# Substitutions in a minibinder against a Verrucomicrobiota response regulator

The surface this binder covers is formed by two helical stretches and their neighboring loops, where aliphatic side chains and glycines lie among polar and charged residues. It belongs to a two-component system response regulator from Verrucomicrobiota, and the sequence may represent a single domain.

Target sequence: MTNARILIVEDEAITVSALKRELASLGYEVAATASTTDEALNAVELHKPDLVLMDITLAGNLNGIVGAVAIRGNYHVPVVFLTAHADDQTMEHAVAAGAFGYVLKPFSGAGLKAAIETALHKHQTEIEIRRASDPASRNCEPRDQRHGTQA

Starting binder, 70 residues: SRQVIEDLIKMVADSFNEKMEEEEKEKRMYRESGDGKEREEIKEILRITSMVMRMLMNVLYQLMRRLRNL

Computed backbone of the complex, before any changes:
């Protein structure tokens, strides 16, 4: 879906501008921007984005990791990290925080799209697996007639 | 109570940030270290720091979920 609504969490204005330009050219909507973890949590609540792009090193440290953990604990929105660092420890922390992917800075349009689409697909697959564990089998039976409220 | 959980979240997040700074220092020490026993000791300390950070992430996640369910 090229119309996904993206929250950008990044404290560098030049990077935000570059992301807006790339996301627009890829067909995504920028639902909001935030420059801190607290702003990001508020923005997820207010704007209900489909995906969060979050800089791993907000304000020059790894506060993005704490932010991703908080988002995962309060909301079911996939988080993709933006990072200048691909060292083993950083990547392990991103995985432990439950990230759905990452994009290295400086980013390319292709790299950005690949990470976003992979994360959206993974998230949708997780939703579908959860629904498939319900007792509602999709064998060849006709639809049930409705006689009241379904729980 | 809600306030107790919020206080714990702050403590855990502060601990995580502290360990993150330690990890960055240890990564730098490892890159700058020579060969031998000192380098091996730094590598082991780095592994432990990273493991503690992952444990703190899990605790933070569980506290956030508990707060949401109040």

Every structure and binding outcome here is computed rather than measured. Each mutant is made from, and compared with, the running best, initially the starting binder.

## K27Y and M64I

Binder K27, in helix 1, forms a salt bridge with target D87 and touches Q89. Binder M64, in helix 2, rests on target A70.

Predicted binding is greatly reduced, and the mutant has no reliable placement. Tyrosine cannot keep the salt bridge, a plausible cause, although the two substitutions are not separated here.

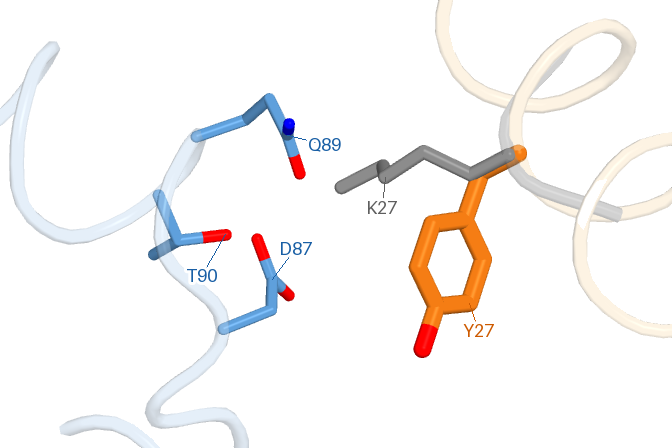
K27Y overlaid on the earlier pose near target D87, Q89 and T90, with the old side chain gray, the new one orange and target residues blue. These views use one predicted model apiece and draw its polar contacts as dashes; only those that persist from model to model count as bonds in the text.

## E21K and R65Q

Binder E21, in helix 1, has no steady target contact, while R65, in helix 2, lies against target G73.

This is a far poorer predicted binder, with an uncertain pose. Either the charge reversal or the loss of arginine's reach could be responsible.

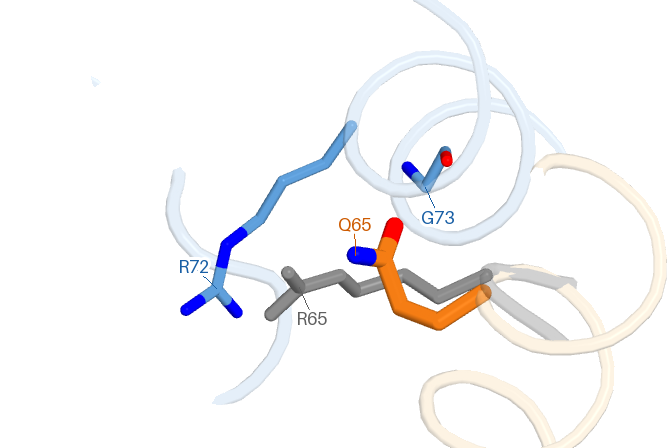
R65Q overlaid on the earlier pose near target R72 and G73.

## M57L and R68K

In binder helix 2, M57 sits among target I65, V69, H93, A96 and A97. Binder R68 touches target N74 and hydrogen-bonds to its backbone.

Predicted binding is improved, and both substitutions enter the running best. L57 keeps all those neighbors except A97, K68 preserves the N74 interactions, and binder N17 gains a hydrogen bond to target N63. Less flexible leucine may suit this largely nonpolar patch, but neither substitution can be credited alone.

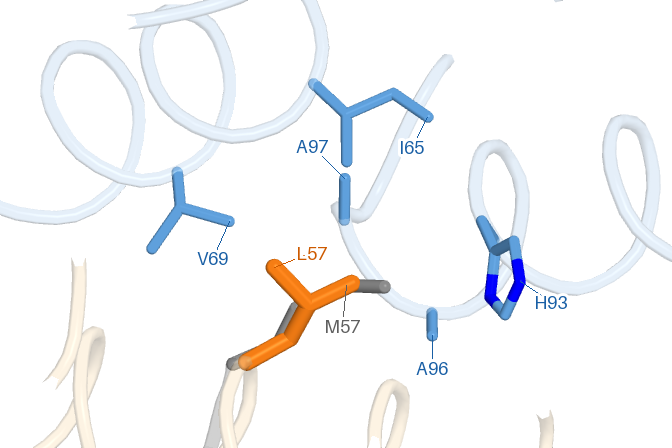
M57L among target I65, V69, H93, A96 and A97.

## F16N and K68T

Binder F16, in helix 1, covers target N63, I65 and V66, while binder K68 bonds to the backbone of target N74.

Predicted binding drops sharply, leaving no dependable pose. Asparagine probably covers the hydrophobic patch poorly, and threonine may be too short to reach N74.

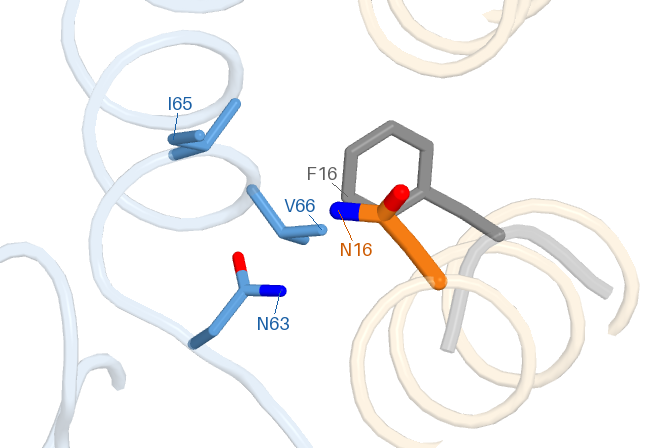
F16N overlaid on the earlier pose near target N63, I65 and V66.

## K27Q and S50N

Binder K27 pairs with target D87. In binder helix 2, S50 only grazes target Q89, E92 and H93.

The result is a much poorer predicted binder that cannot be placed with confidence. Glutamine is polar but uncharged, so the lost salt bridge is a suspect, though a larger residue at 50 may contribute.

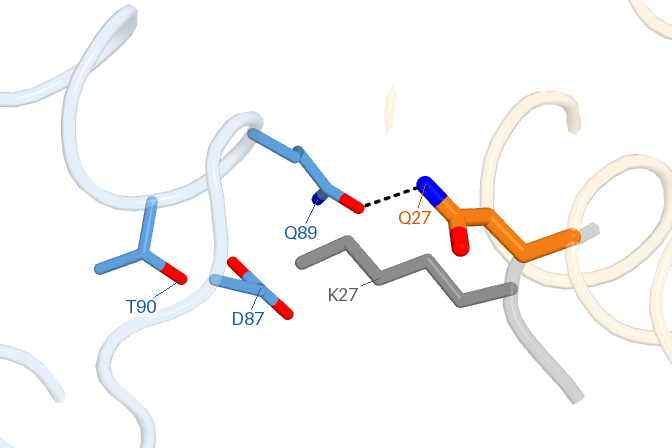
K27Q near target D87, Q89 and T90.

## L46A

Binder L46, in helix 2, leans on target Q89.

This substitution alone greatly reduces predicted binding, and no trustworthy pose emerges. Leucine's bulk likely supports the Q89 contact, the binder's own packing, or both.

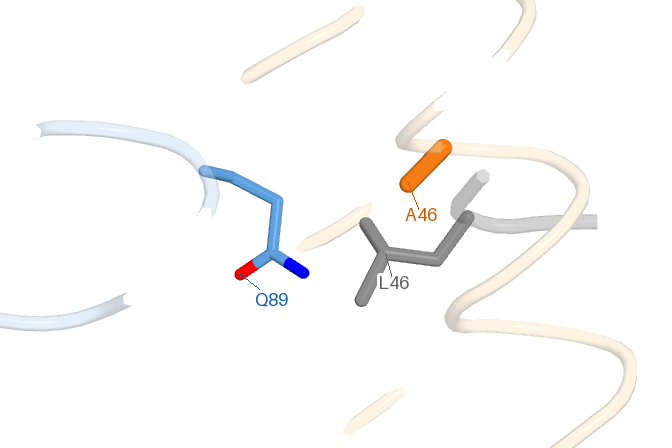
L46A overlaid on the earlier pose beside target Q89.

## Y61S

Binder Y61, in helix 2, spreads across target V69, R72 and G73.

Predicted binding is reduced. S61 merely brushes V69, suggesting that a broad side chain is needed to cover the surface left open by glycine.

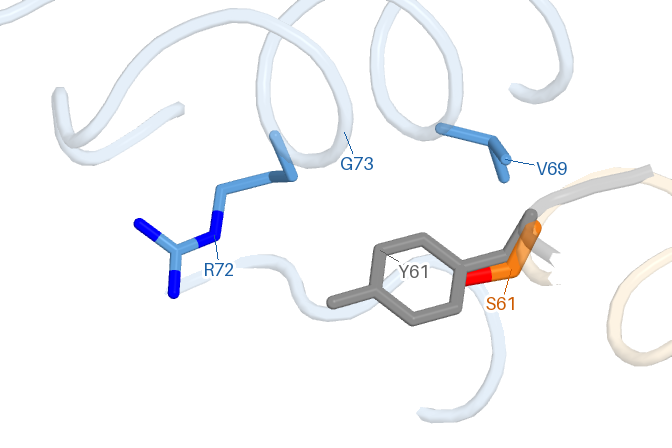
Y61S near target V69, R72 and G73.

## E23M and Y61E

Binder E23, in helix 1, touches target Q89 and hydrogen-bonds to H93. Binder Y61 covers target V69, R72 and G73.

Together the substitutions give a far poorer predicted binder with no settled pose. Methionine cannot reproduce glutamate's hydrogen bond, and E61 puts charge where a ring lay; either could matter.

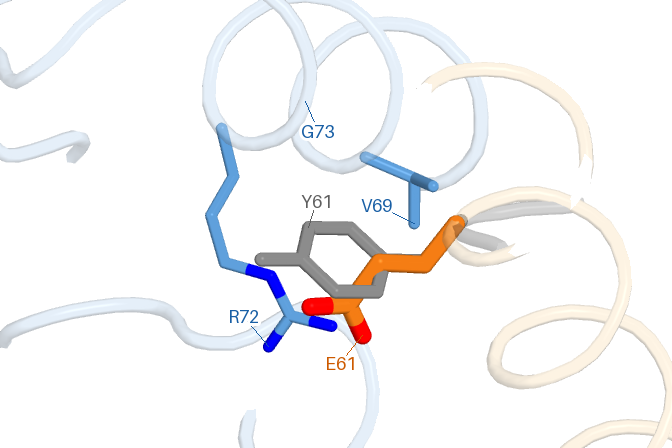
Y61E overlaid on the earlier pose near target V69, R72 and G73.

## M20Y and K27E

In binder helix 1, M20 contacts target N63, and K27 bridges to target D87.

A large reduction in predicted binding follows, and the placement is unreliable. E27 may repel D87, while this pair says little about tyrosine's own effect.

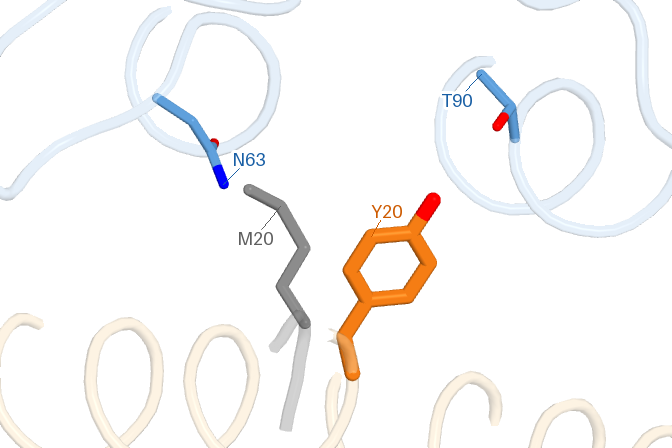
M20Y overlaid on the earlier pose near target N63 and T90.

## L46F and R65M

Binder L46 and R65, far apart along helix 2, touch target Q89 and G73, respectively.

Predicted binding is much reduced, with no credible pose to inspect. A rigid ring may crowd position 46, or methionine may lack a useful polar group at 65.

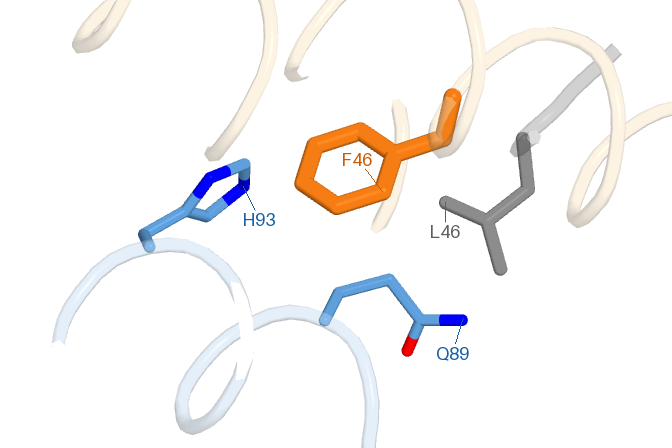
L46F overlaid on the earlier pose near target Q89 and H93.

## V52I

Binder V52, in helix 2, makes no consistent contact with the target.

Predicted binding is essentially unchanged, so valine stays. Isoleucine also remains off the interface, which probably explains why the extra carbon matters little.

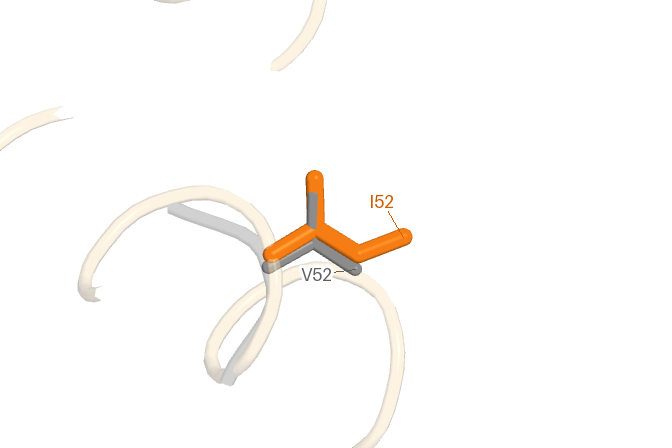
V52I, with no target residue close enough to draw.

## K27E

Binder K27 lies against target D87 and Q89, its positive charge paired with the aspartate.

The mutant is a far poorer predicted binder, and its pose is unresolved. This isolates position 27: the charge reversal alone suffices for a large loss, probably by turning attraction to D87 into repulsion.

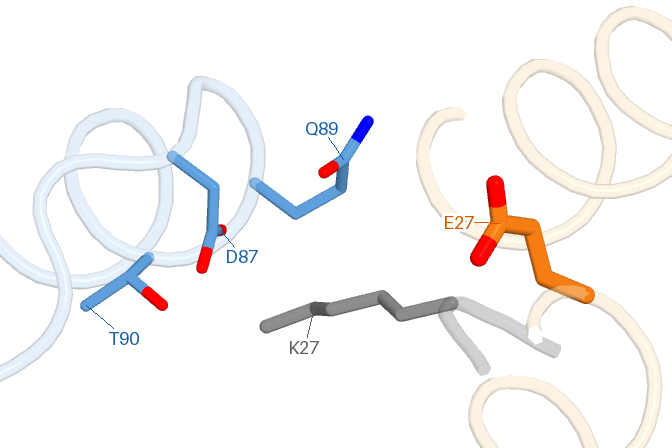
K27E overlaid on the earlier pose near target D87, Q89 and T90.

## L46I

Binder L46, which meets target Q89, is exchanged for its isomer.

Predicted binding stays about level, and leucine is retained. I46 still meets Q89; elsewhere, binder M20 gains target L62 and binder Y61 loses target V69. Alongside the alanine and phenylalanine mutants, this suggests that a medium aliphatic side chain fits here.

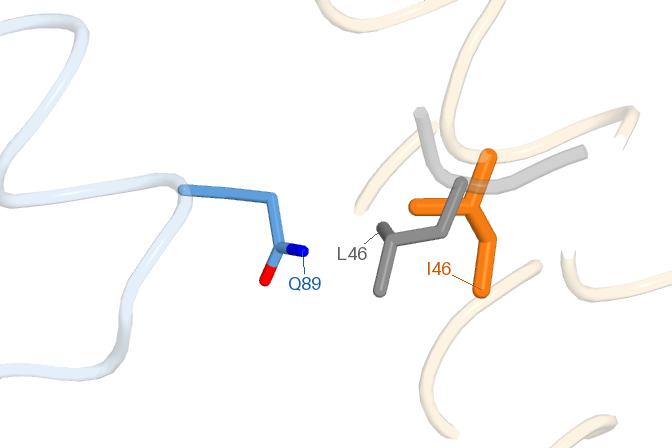
L46I beside target Q89.

## M64I

Binder M64 rests on target V69 and A70.

Predicted binding is greatly improved, and I64 joins the running best. It keeps both contacts and adds target G73, whose backbone now accepts a hydrogen bond from binder R65. Compact isoleucine may let the helices settle together more snugly. The earlier loss with K27Y and M64I therefore probably came from K27Y, although the background differed.

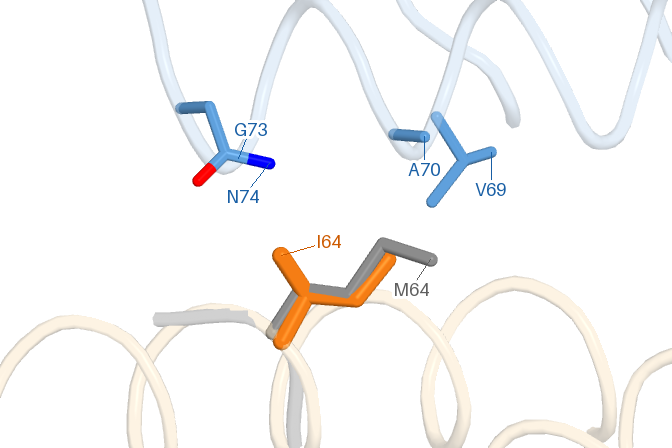
M64I near target V69, A70, G73 and N74.

## M20Y and V59I

Binder M20 touches target N63, whereas V59, in binder helix 2, has no steady target partner.

This is a better predicted binder, and both substitutions are carried forward. Y20 lies against target loop residues N61 and L62, while I59 stays off the interface. Binder F16 gains target L62, and binder N17 touches N61 and hydrogen-bonds to the L62 backbone, though binder K27 loses target Q89. Fuller coverage of the loop is a likely reason, but an indirect contribution from I59 cannot be excluded.

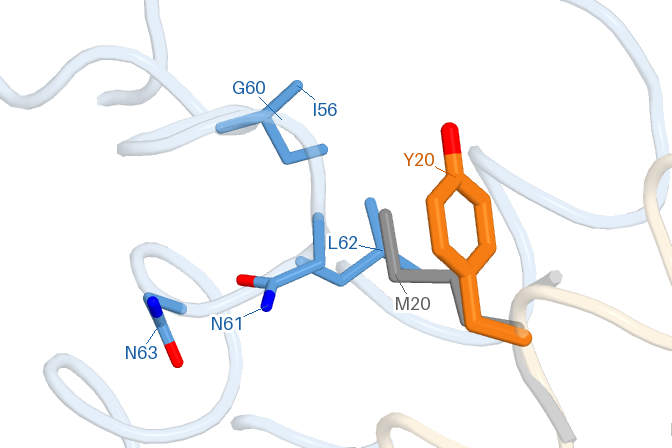
M20Y near target I56, G60, N61, L62 and N63.

## S50T and K68R

Binder S50 skims target Q89 and H93, and binder K68 hydrogen-bonds to the backbone of target N74.

There is no clear change in predicted binding, and the running best stands. T50 makes firmer contact with Q89, R68 touches N74 without the hydrogen bond, and binder R54 loses its packing against target E92 and A96. These gains and losses may cancel.

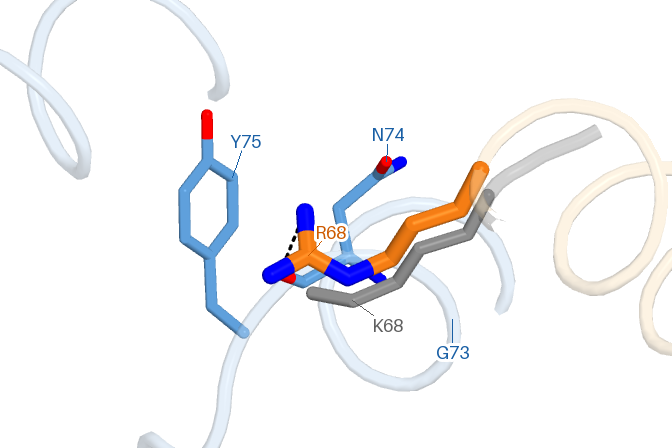
K68R near target G73, N74 and Y75.

## The overall best design

The best design carries M20Y, M57L, V59I, M64I and R68K. It is a far better predicted binder than the start, with a confidently modelled interface.

Final sequence: SRQVIEDLIKMVADSFNEKYEEEEKEKRMYRESGDGKEREEIKEILRITSMVMRMLLNILYQLIRRLKNL

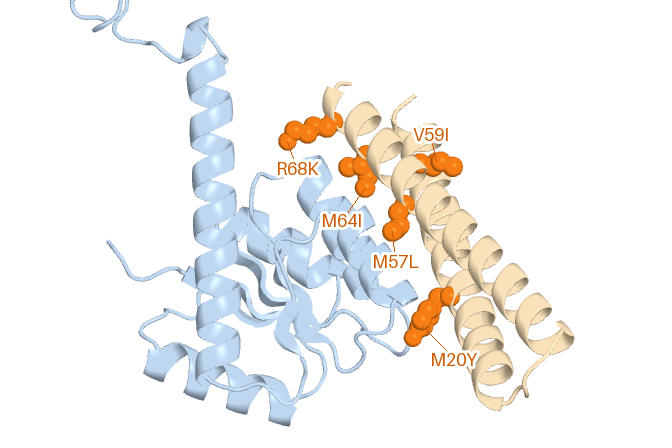
The final complex, with the target pale blue, the binder pale orange and side chains that differ from the start as orange spheres.

## What this target wants from a binder

The predictions favor hydrophobic coverage of target I65, V66, V69 and A70 by binder F16, L57, L60 and I64, with the clearest evidence for isoleucine over methionine at 64. They also favor a broad ring at binder 61 over target R72 and G73, and probably tyrosine at binder 20 against the target's N61–L62 loop.

Around this center, the favored design pairs binder K27 with target D87 and sets leucine or isoleucine at binder 46 against target Q89. Binder E23 and M53 meet target H93, and binder R54 forms a salt bridge with target E92. Binder N17, R65 and K68 hydrogen-bond to the target backbone at L62, G73 and N74, respectively, though none is tested alone.

The predictions argue against an acidic residue at binder 27, alanine at 46 and serine at 61. With less certainty, because the evidence comes from paired substitutions, they also disfavor neutral residues at 27 or 65, a small polar residue at 16 and an aromatic ring at 46.